Reshaping a nanobody against a DUF493 protein

The target is a DUF493 domain-containing protein from Cytophagales, possibly one domain of a longer chain: MGTEEFYASLRQKLEETNQYPVMYMFKFIVPTLTNKAAEVTALFGKDANITSRQSSNGKFTSITVRLVMLSSDEIIEKYQQVGKIEGVIML

The starting binder is a nanobody of 118 residues: QVQLVESGGGLVQPGGSLRLSCAASGFDFTRMAPNWYRQVPGQGLEWVTSIGPFGFASYADSVKGRFTVSRDNPKSTVSLQMNSLKPEDTGVYYCMAIDVDDFDQLHWGQGTQVTVSS

Predicted starting complex, target first:
């Protein structure tokens, strides 16, 4: 499934399963020591609730972002922005 | 017991295509985030791509537009379609999977050789 086809399918599912505005939860995993957590959090505004947790060996950081999203397009734009960050795993 | 087995490597001319596959067993594949890494001769491991449990893919800048990662949950496989291959893509490609709920646990395959040469 190509990237455009994946996001078209995701948009449909987001429209079917949510009413907007919605409290949406993003979850990501990034390498700890490459400043990637800061890159992720910089893509979200002051209204986002951001929490993080390191793996027990300290090599990876899990980031949870809770934010009210106004549309499926906004959610998709965030995934596309975060997806440019090297080493990111989008959950 | 978790196992990852890569296949599909080989010798190909520049501009050609290969499709790598990684078969997973011994684990609930739906909780895995597979990754592809490559080791270029004389260099360390380079991250190539990740695909999350729900299908979100991310790519290194050097492979964007040329490589496509996909997953097939019923078959417990992840695939990497590599198009427009360059000599710089030569290396050993490793499948790595991380459990998204226990992300200290990394599982690695044995690797498959990709050689791009005229």
């Amino acid at each position: 499934m190509g990237t455009e086809e994946f996001y078209a399918s995701l948009r449909q599912k987001l429209e079917e399963t949510n009413q907007y505005p919605v409290m949406y939860m993003f979850k990501f995993i990034v390498p700890t020591l490459t400043n990637k957590a800061a890159e992720v959090t910089a893509l979200f505004g002051k209204d986002a609730n951001i929490t993080s947790r390191q793996s027990s060996n300290g090599k990876f950081t899990s980031i949870t972002v809770r934010l009210v999203m106004l549309s499926s397009d906004e959610i998709i734009e965030k995934y596309q922005q975060v997806g440019k960050i090297e080493g990111v795993i989008m959950l | 017991q978790v196992q990852l087995v890569e296949s599909g490597g080989g010798l190909v001319q520049p501009g050609g295509s290969l499709r790598l596959s990684c078969a997973a067993s011994g684990f609930d594949f739906t909780r895995m985030a597979p990754n592809w890494y490559r080791q270029v001769p004389g260099q360390g491991l380079e991250w190539v791509t990740s695909i999350g449990p729900f299908g979100f893919a991310s790519y290194a800048d050097s492979v964007k537009g040329r490589f496509t990662v996909s997953r097939d949950n019923p078959k417990s496989t992840v695939s990497l379609q590599m198009n427009s291959l360059k000599p710089e893509d030569t290396g050993v490609y490793y499948c790595m999977a991380i459990d998204v709920d226990d992300f200290d646990q990394l599982h690695w395959g044995q690797g498959t050789q990709v050689t791009v040469s005229s």

The site has two neighboring parts. The binder's CDR2 and nearby framework meet the target's helical residues Phe6, Tyr7, Leu10 and Tyr79 and its tail, which ends in Ile89, Met90 and Leu91. CDR3 reaches the target's Ile29 and the strands and loop from Arg53 to Ser62. Numbering is sequential along each chain and follows no antibody scheme.

All structures and effects here are computed predictions, plausible but never checked by measurement. Each mutant is built on and compared with the current lead, the best design so far, and its substitutions carry forward only if it takes over that role.

1. Q: What does arginine in place of the binder's Phe103 do? A: It is predicted to impair binding severely. Phenylalanine lies across the target's Ile29, Phe60 and Ser62 and the stretch from Arg53 to Ser55, whereas the mutant has no reliable docked position. A positive charge probably suits this partly hydrophobic patch poorly, especially beside the target's Arg53.

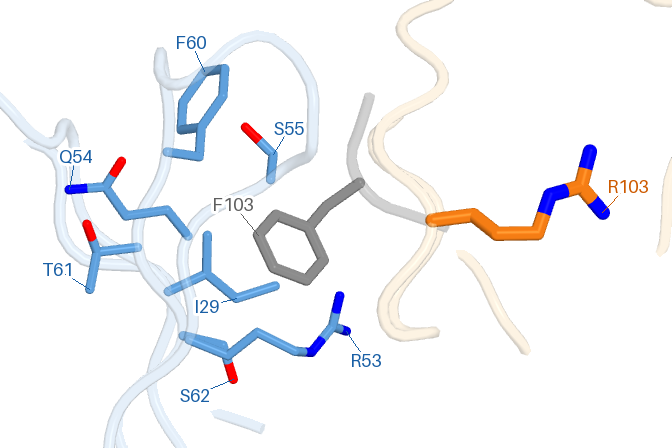
Arginine (orange) in place of Phe103 (gray), overlaid on the earlier pose, with target residues including Ile29, Arg53 and Phe60 in blue. Dashes in these pictures mark polar contacts in a single prediction; a bond that most other predictions lack is treated as absent in the text.

2. Q: How about tyrosine in place of the binder's Ser58, with threonine in place of Phe103? A: The pair is predicted to be very damaging, and no convincing complex forms. Ser58 had hydrogen-bonded to the backbone of the target's Val88, where tyrosine may be too bulky. Threonine may be too small to cover the target's Ile29 and Phe60. Either could be responsible.

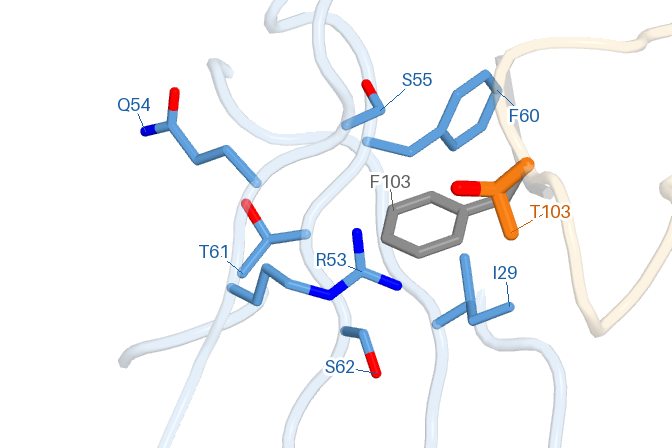
Threonine in place of Phe103, overlaid on the earlier pose near the target's Ile29, Phe60 and Ser62.

3. Q: What happens with leucine in place of the binder's Ile98? A: Binding is predicted to improve. Isoleucine rests against the target's Phe60, and leucine keeps that contact while also reaching Ile29. The two are isomers, so moving the branch farther from the backbone apparently gives a better fit. This mutant becomes the current lead.

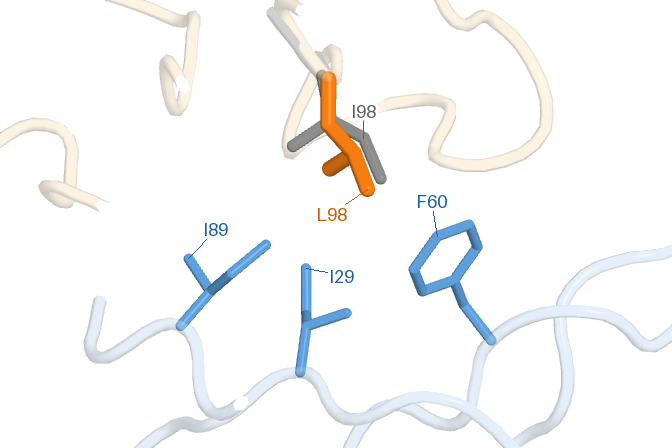
Leucine in place of Ile98, with the target's Ile29, Phe60 and Ile89.

4. Q: And asparagine in place of the binder's Ser58? A: This is predicted to impair binding. Asparagine keeps serine's hydrogen bond to the target's Val88 backbone and adds one to the Ile85 backbone. The binder's Asp61 gains a backbone hydrogen bond with the target's Glu86, but their negative charges also come close. Repulsion might offset the new bonds, though the contacts do not settle it.

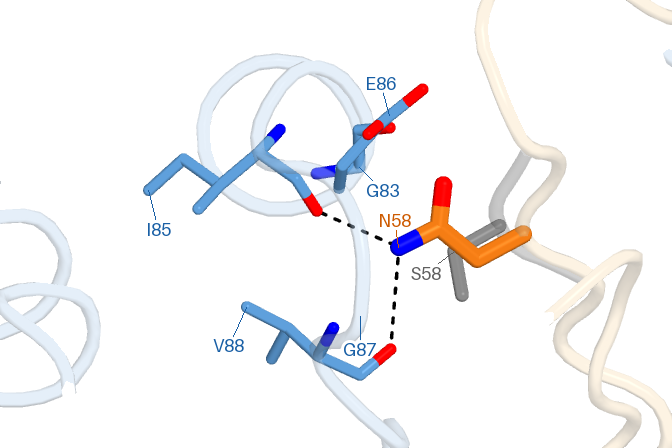
Asparagine in place of Ser58, beside the target's Ile85, Glu86 and Val88.

5. Q: What follows from proline in place of the binder's Asn35 and leucine in place of Phe103? A: The combination is predicted to be damaging. Proline sits more firmly against the target's Ile89 than asparagine did, but leucine covers less than phenylalanine, losing Ile29 and Arg53 among others. The binder's Ser58 also loses its bond to the target's Val88. Proline may distort the nanobody's strand, but its effect is not isolated.

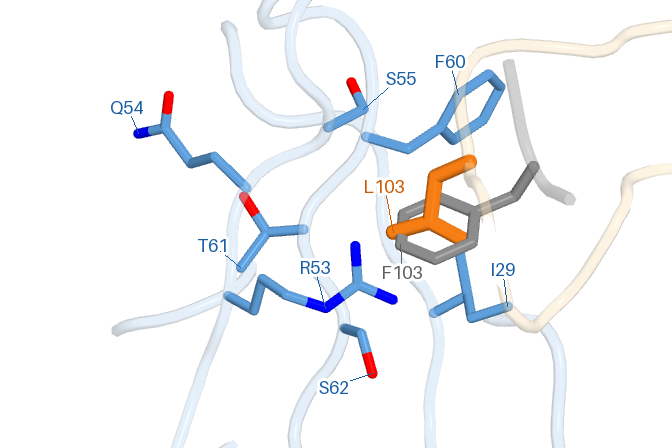
Leucine in place of Phe103, with the target's Ile29, Ser55, Phe60 and Ser62.

6. Q: How does the binder fare with arginine in place of Asn35 and valine in place of Ala57? A: Predicted binding falls sharply, and the mutant finds no dependable pose. The original residues only graze the target, Asn35 at Ile89 and Ala57 at Met90. Both replacements are larger, so crowding is plausible, as is the cost of putting arginine's charge beside a hydrophobic residue.

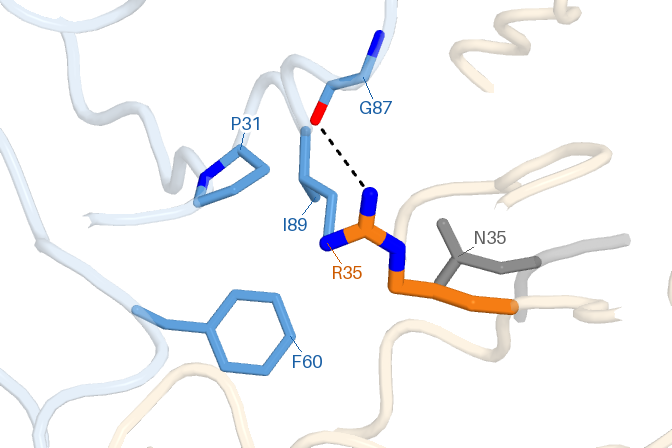
Arginine in place of Asn35, with the target's Pro31, Phe60 and Ile89.

7. Q: What about tyrosine in place of the binder's Met32, with leucine in place of Phe103? A: Together they are predicted to be advantageous. Neither residue at 32 makes lasting contact with the target. Leu103 covers less than phenylalanine but this time holds the target's Ile29 alongside Phe60 and Ser62, while the binder's Val100 takes over from Leu98 at Ile29. Tyrosine may help indirectly by shaping the loops; the contacts alone do not explain the gain. Both substitutions enter the current lead.

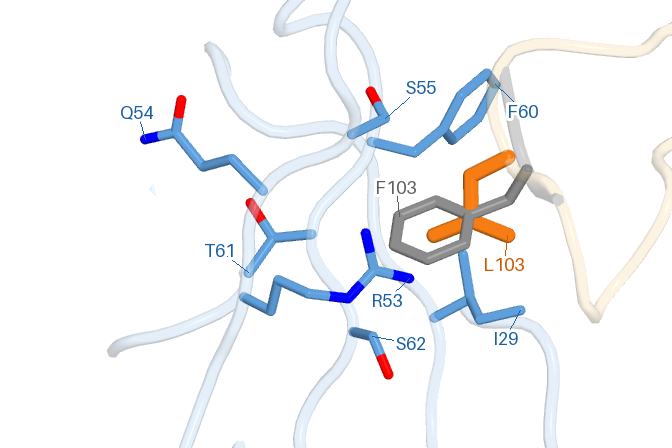
Leucine in place of Phe103, shown with the target's Ile29, Phe60 and Ser62.

8. Q: What comes of serine in place of the binder's Gly52 and phenylalanine in place of Leu106? A: They are predicted to impair binding greatly. Both add contacts where there was only a light touch: serine bonds to the target's Met90 backbone, and phenylalanine lies against Lys59 and Phe60. However, the binder's Pro53 gives way to Phe54 at the target's Leu91, hinting that a side chain at 52 displaces CDR2.

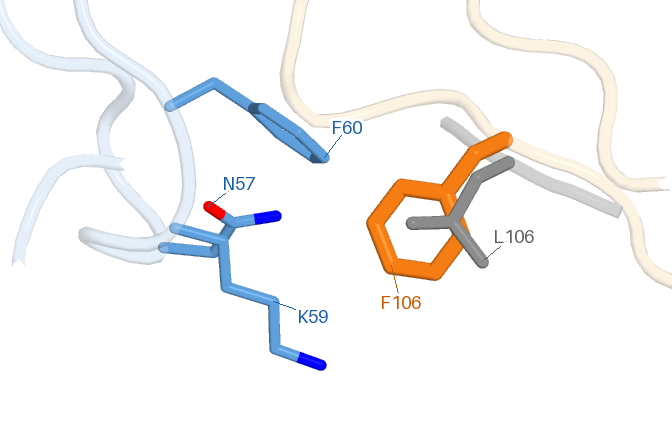
Phenylalanine in place of Leu106, near the target's Asn57, Lys59 and Phe60.

9. Q: What is the effect of threonine in place of the binder's Ala57 and asparagine in place of Ser58? A: The pair is predicted to improve binding and joins the current lead. Threonine brushes the target's Thr3 as well as Met90. Asparagine bonds to the target's Ile85 and Val88 backbone, where serine reached only Val88, and the binder's Asp61 settles against the target's Glu86. Asparagine alone was unfavorable in mutant 4, so its value seems to depend on Thr57 or the substitutions adopted since.

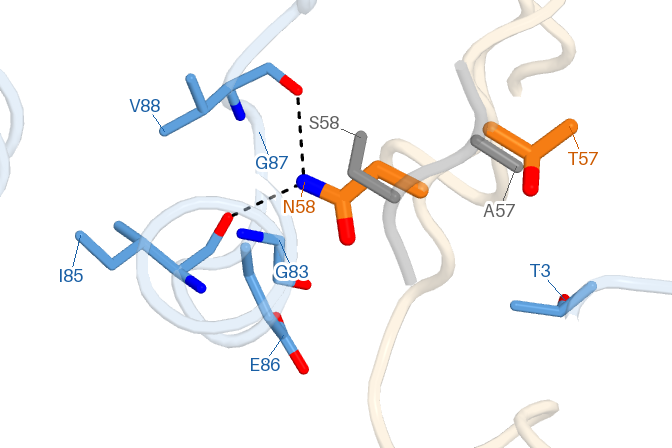
Threonine in place of Ala57 and asparagine in place of Ser58, with the target's Thr3, Ile85 and Val88.

10. Q: What does tyrosine in place of the binder's Gly55 do? A: It is predicted to be tolerated, with essentially no change in binding. The ring leans on the target's Phe6, which glycine hardly reaches, but the binder's Ala33 loses contact with the target's Ile89. Gain and loss may cancel. The current lead keeps glycine.

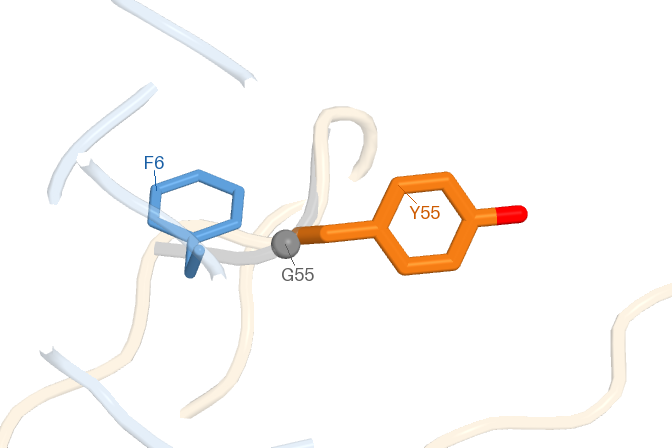
Tyrosine in place of Gly55, beside the target's Phe6.

11. Q: How about glutamate in place of both Phe54 and Leu106 in the binder? A: This mutant is predicted to be advantageous and becomes the current lead. Both old side chains only skim the target. Glu106 forms a salt bridge with the target's Lys59, and Glu54 comes just within reach of Lys13 while still brushing Phe6 and Leu91. Acids plausibly suit these lysine-bearing edges, though their separate contributions are unknown.

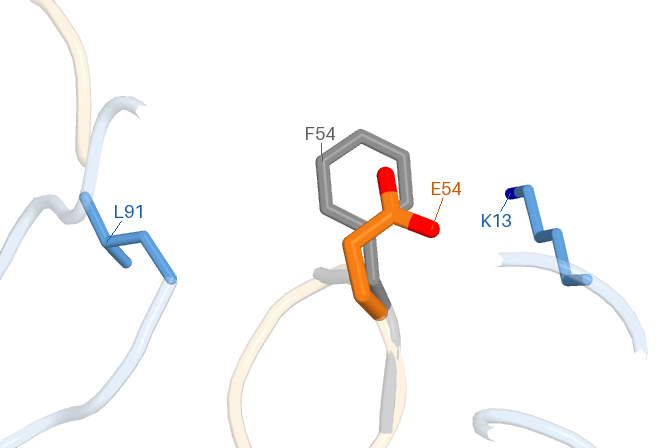
Glutamate in place of Phe54, with the target's Lys13 and Leu91.

12. Q: And aspartate in place of the binder's Gly52? A: A large loss of binding is predicted, with no trustworthy docking arrangement. Glycine lies just against the target's Met90, and there is probably little room for a side chain, particularly a charged one. That would also fit the result with serine in mutant 8.

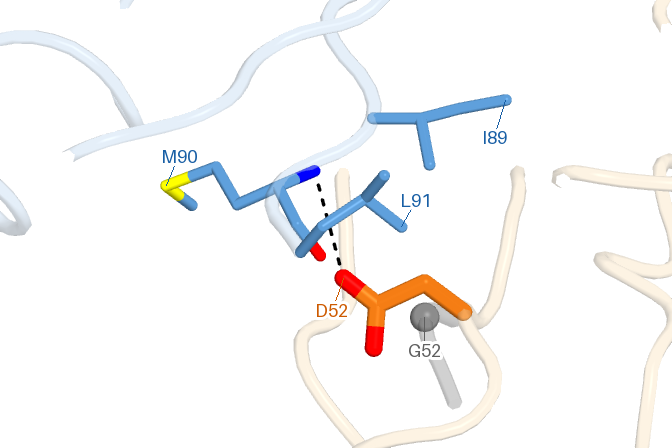
Aspartate in place of Gly52, by the target's Ile89, Met90 and Leu91.

13. Q: What happens with methionine in place of the binder's Glu54 and serine in place of Leu98? A: The pair is predicted to be highly damaging. Methionine rests on the target's Leu91 but gives up glutamate's approach to Lys13. Serine loses leucine's hold on the target's Ile29 and Phe60, and several contacts along the target's tail loosen. The lost hydrophobic packing at 98 is a likely contributor.

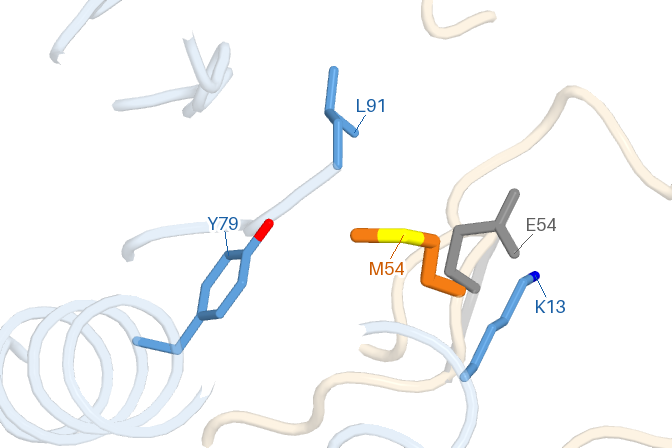
Methionine in place of Glu54, with the target's Lys13, Tyr79 and Leu91.

14. Q: What about methionine in place of the binder's Phe56 and serine in place of Leu103? A: These are predicted to impair binding heavily. Methionine keeps the target's Phe6, Tyr79 and Met90 but misses Tyr7, Leu10 and Leu91, which the ring reached. Serine scarcely meets the target's Ile29 and Phe60, where leucine sat snugly. Both hydrophobic patches appear underfilled.

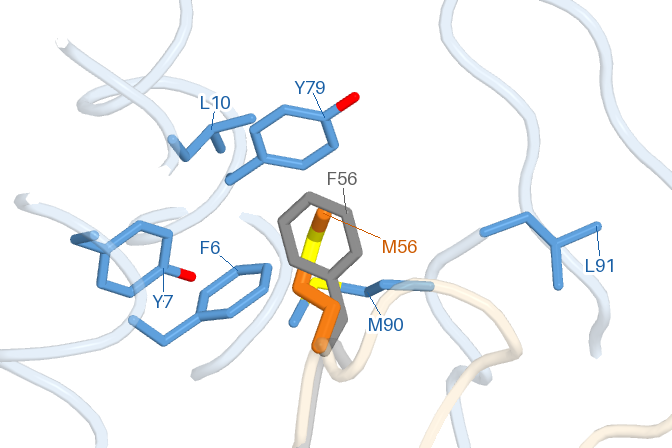
Methionine in place of Phe56, among the target's Phe6, Tyr7, Leu10, Tyr79 and Met90.

15. Q: How does the binder respond to tyrosine in place of Ser50 and arginine in place of Gly55? A: Its predicted binding drops steeply. Tyrosine turns serine's faint contact with the target's Ile89 into a firm one and bonds to the Met90 backbone. Arginine, like glycine, only grazes the target's Phe6. Although the binder's Glu54 gains a salt bridge to the target's Lys13, its Phe56 loses the target's Tyr7 and its Asn58 loses the Val88 bond. The added bulk may push CDR2 out of position.

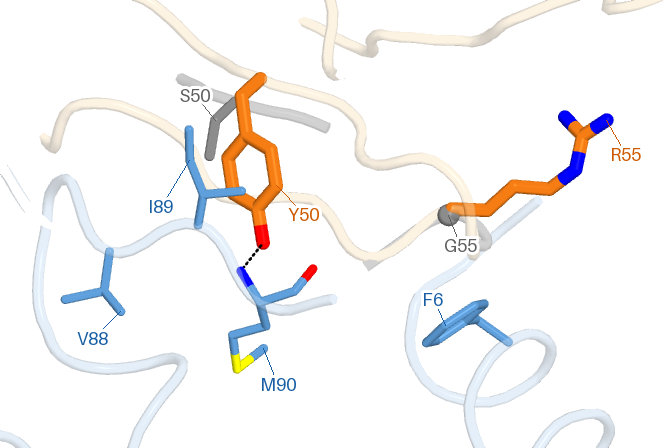
Tyrosine in place of Ser50 and arginine in place of Gly55, with the target's Phe6, Ile89 and Met90.

16. Q: What does proline in place of the binder's Leu98 do? A: It is predicted to be very damaging. Leucine's packing against the target's Ile29 and Phe60 gives way to glancing contact with Phe60 and Ile89, and the binder's Leu103 loses the target's Ser62. Proline probably reaches too short a distance and may also bend CDR3.

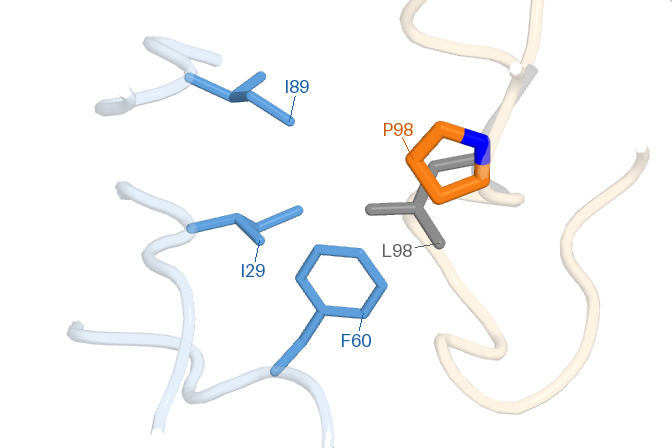
Proline in place of Leu98, with the target's Ile29, Phe60 and Ile89.

17. Q: What follows from leucine in place of the binder's Gly52 and glutamine in place of Glu54? A: Binding is predicted to suffer badly, and no credible pose emerges. Glutamine removes the charge near the target's Lys13, while leucine adds bulk beside Met90. Given the results with serine and aspartate, crowding at 52 is the stronger suspect.

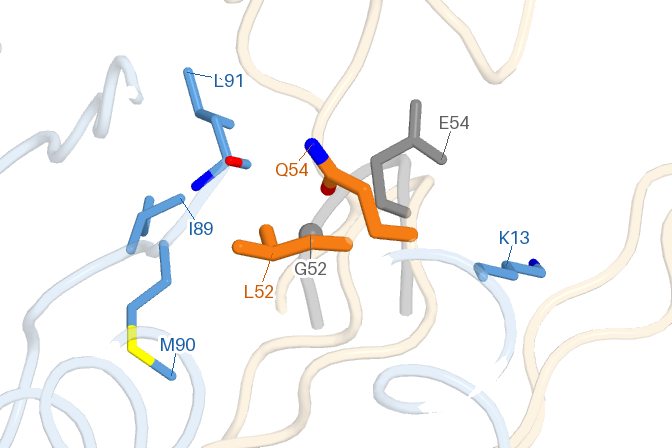
Leucine in place of Gly52 and glutamine in place of Glu54, with the target's Lys13, Met90 and Leu91.

18. Q: How about valine in place of the binder's Leu98 and leucine in place of Glu106? A: They are predicted to impair binding. The shorter valine leaves the target's Ile29 and Phe60 and only brushes Ile89. Leu106 contacts the target's Phe60 but cannot form glutamate's salt bridge with Lys59. That new packing seems insufficient to make up for the losses.

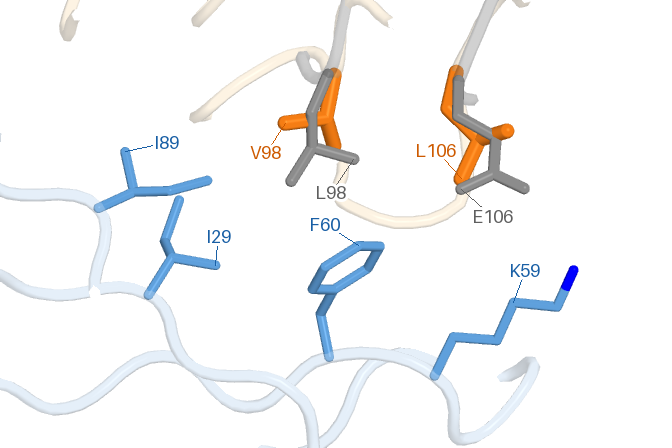
Valine in place of Leu98 and leucine in place of Glu106, with the target's Ile29, Lys59 and Phe60.

19. Q: What comes of tryptophan in place of the binder's Phe56 and glycine in place of Asp104? A: The mutant is predicted to be strongly damaging. Tryptophan keeps phenylalanine's contacts except the target's Leu91. Glycine forfeits aspartate's hydrogen bonds to the side chains and backbone of the target's Ser56 and Asn57. Despite new polar contacts elsewhere, the binder's Leu103 slips off the target's Phe60. Losing aspartate plausibly unsettles CDR3, though tryptophan may share the blame.

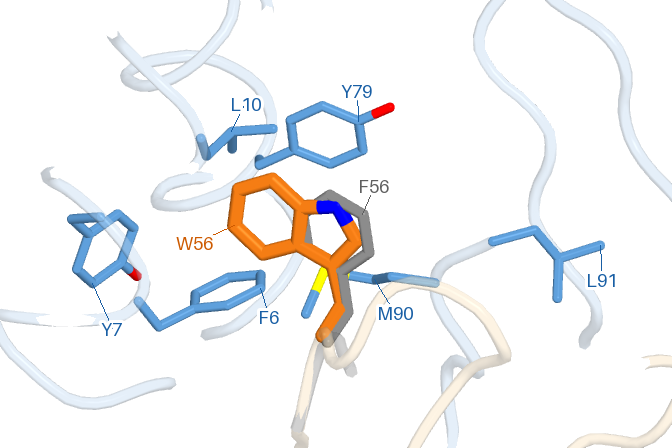
Tryptophan in place of Phe56, among the target's Phe6, Tyr7, Leu10, Tyr79 and Met90.

The best design overall is mutant 11, which carries Tyr32, Glu54, Thr57, Asn58, Leu98, Leu103 and Glu106. It is predicted to bind far better than the starting nanobody, with a confidently modelled interface.

Its sequence is: QVQLVESGGGLVQPGGSLRLSCAASGFDFTRYAPNWYRQVPGQGLEWVTSIGPEGFTNYADSVKGRFTVSRDNPKSTVSLQMNSLKPEDTGVYYCMALDVDDLDQEHWGQGTQVTVSS

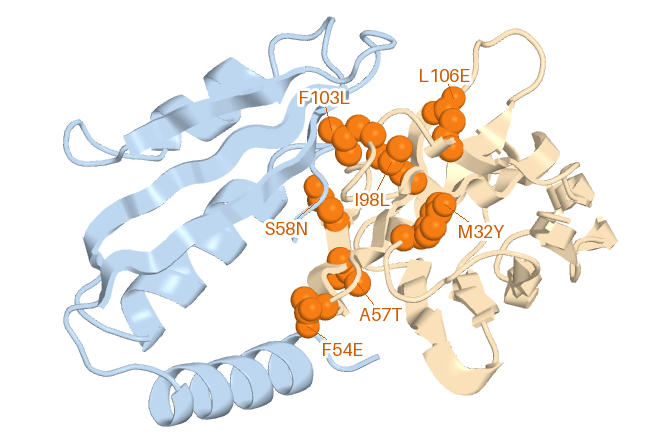
The final complex, with the target in pale blue, the binder in pale orange and side chains that differ from the start as orange spheres.

For this target, the predictions favor a binder that fills both hydrophobic patches. The binder's Phe56 supplies an aromatic ring to the pocket around the target's Phe6, Tyr7, Leu10, Tyr79 and Met90. Its Leu98, Val100 and Leu103 together cover the target's Ile29 and Phe60, with leucine the preferred shape at 98 and either leucine or phenylalanine workable at 103. The binder's Ala33, Trp47 and Pro53 lie along the target's tail.

Around these patches, the predictions favor matched polar groups on the binder: Asp104 for the target's Ser56 and Asn57, Asn58 (accompanied by Thr57) for the Ile85 and Val88 backbone, and glutamates at 106 and 54 near the target's Lys59 and Lys13. They argue against replacing the binder's Gly52, shortening Leu98, or putting a small polar or positively charged residue at 103. Bulk at binder positions 35 and 50 also looks risky, although, like much of this advice, that rests on paired substitutions.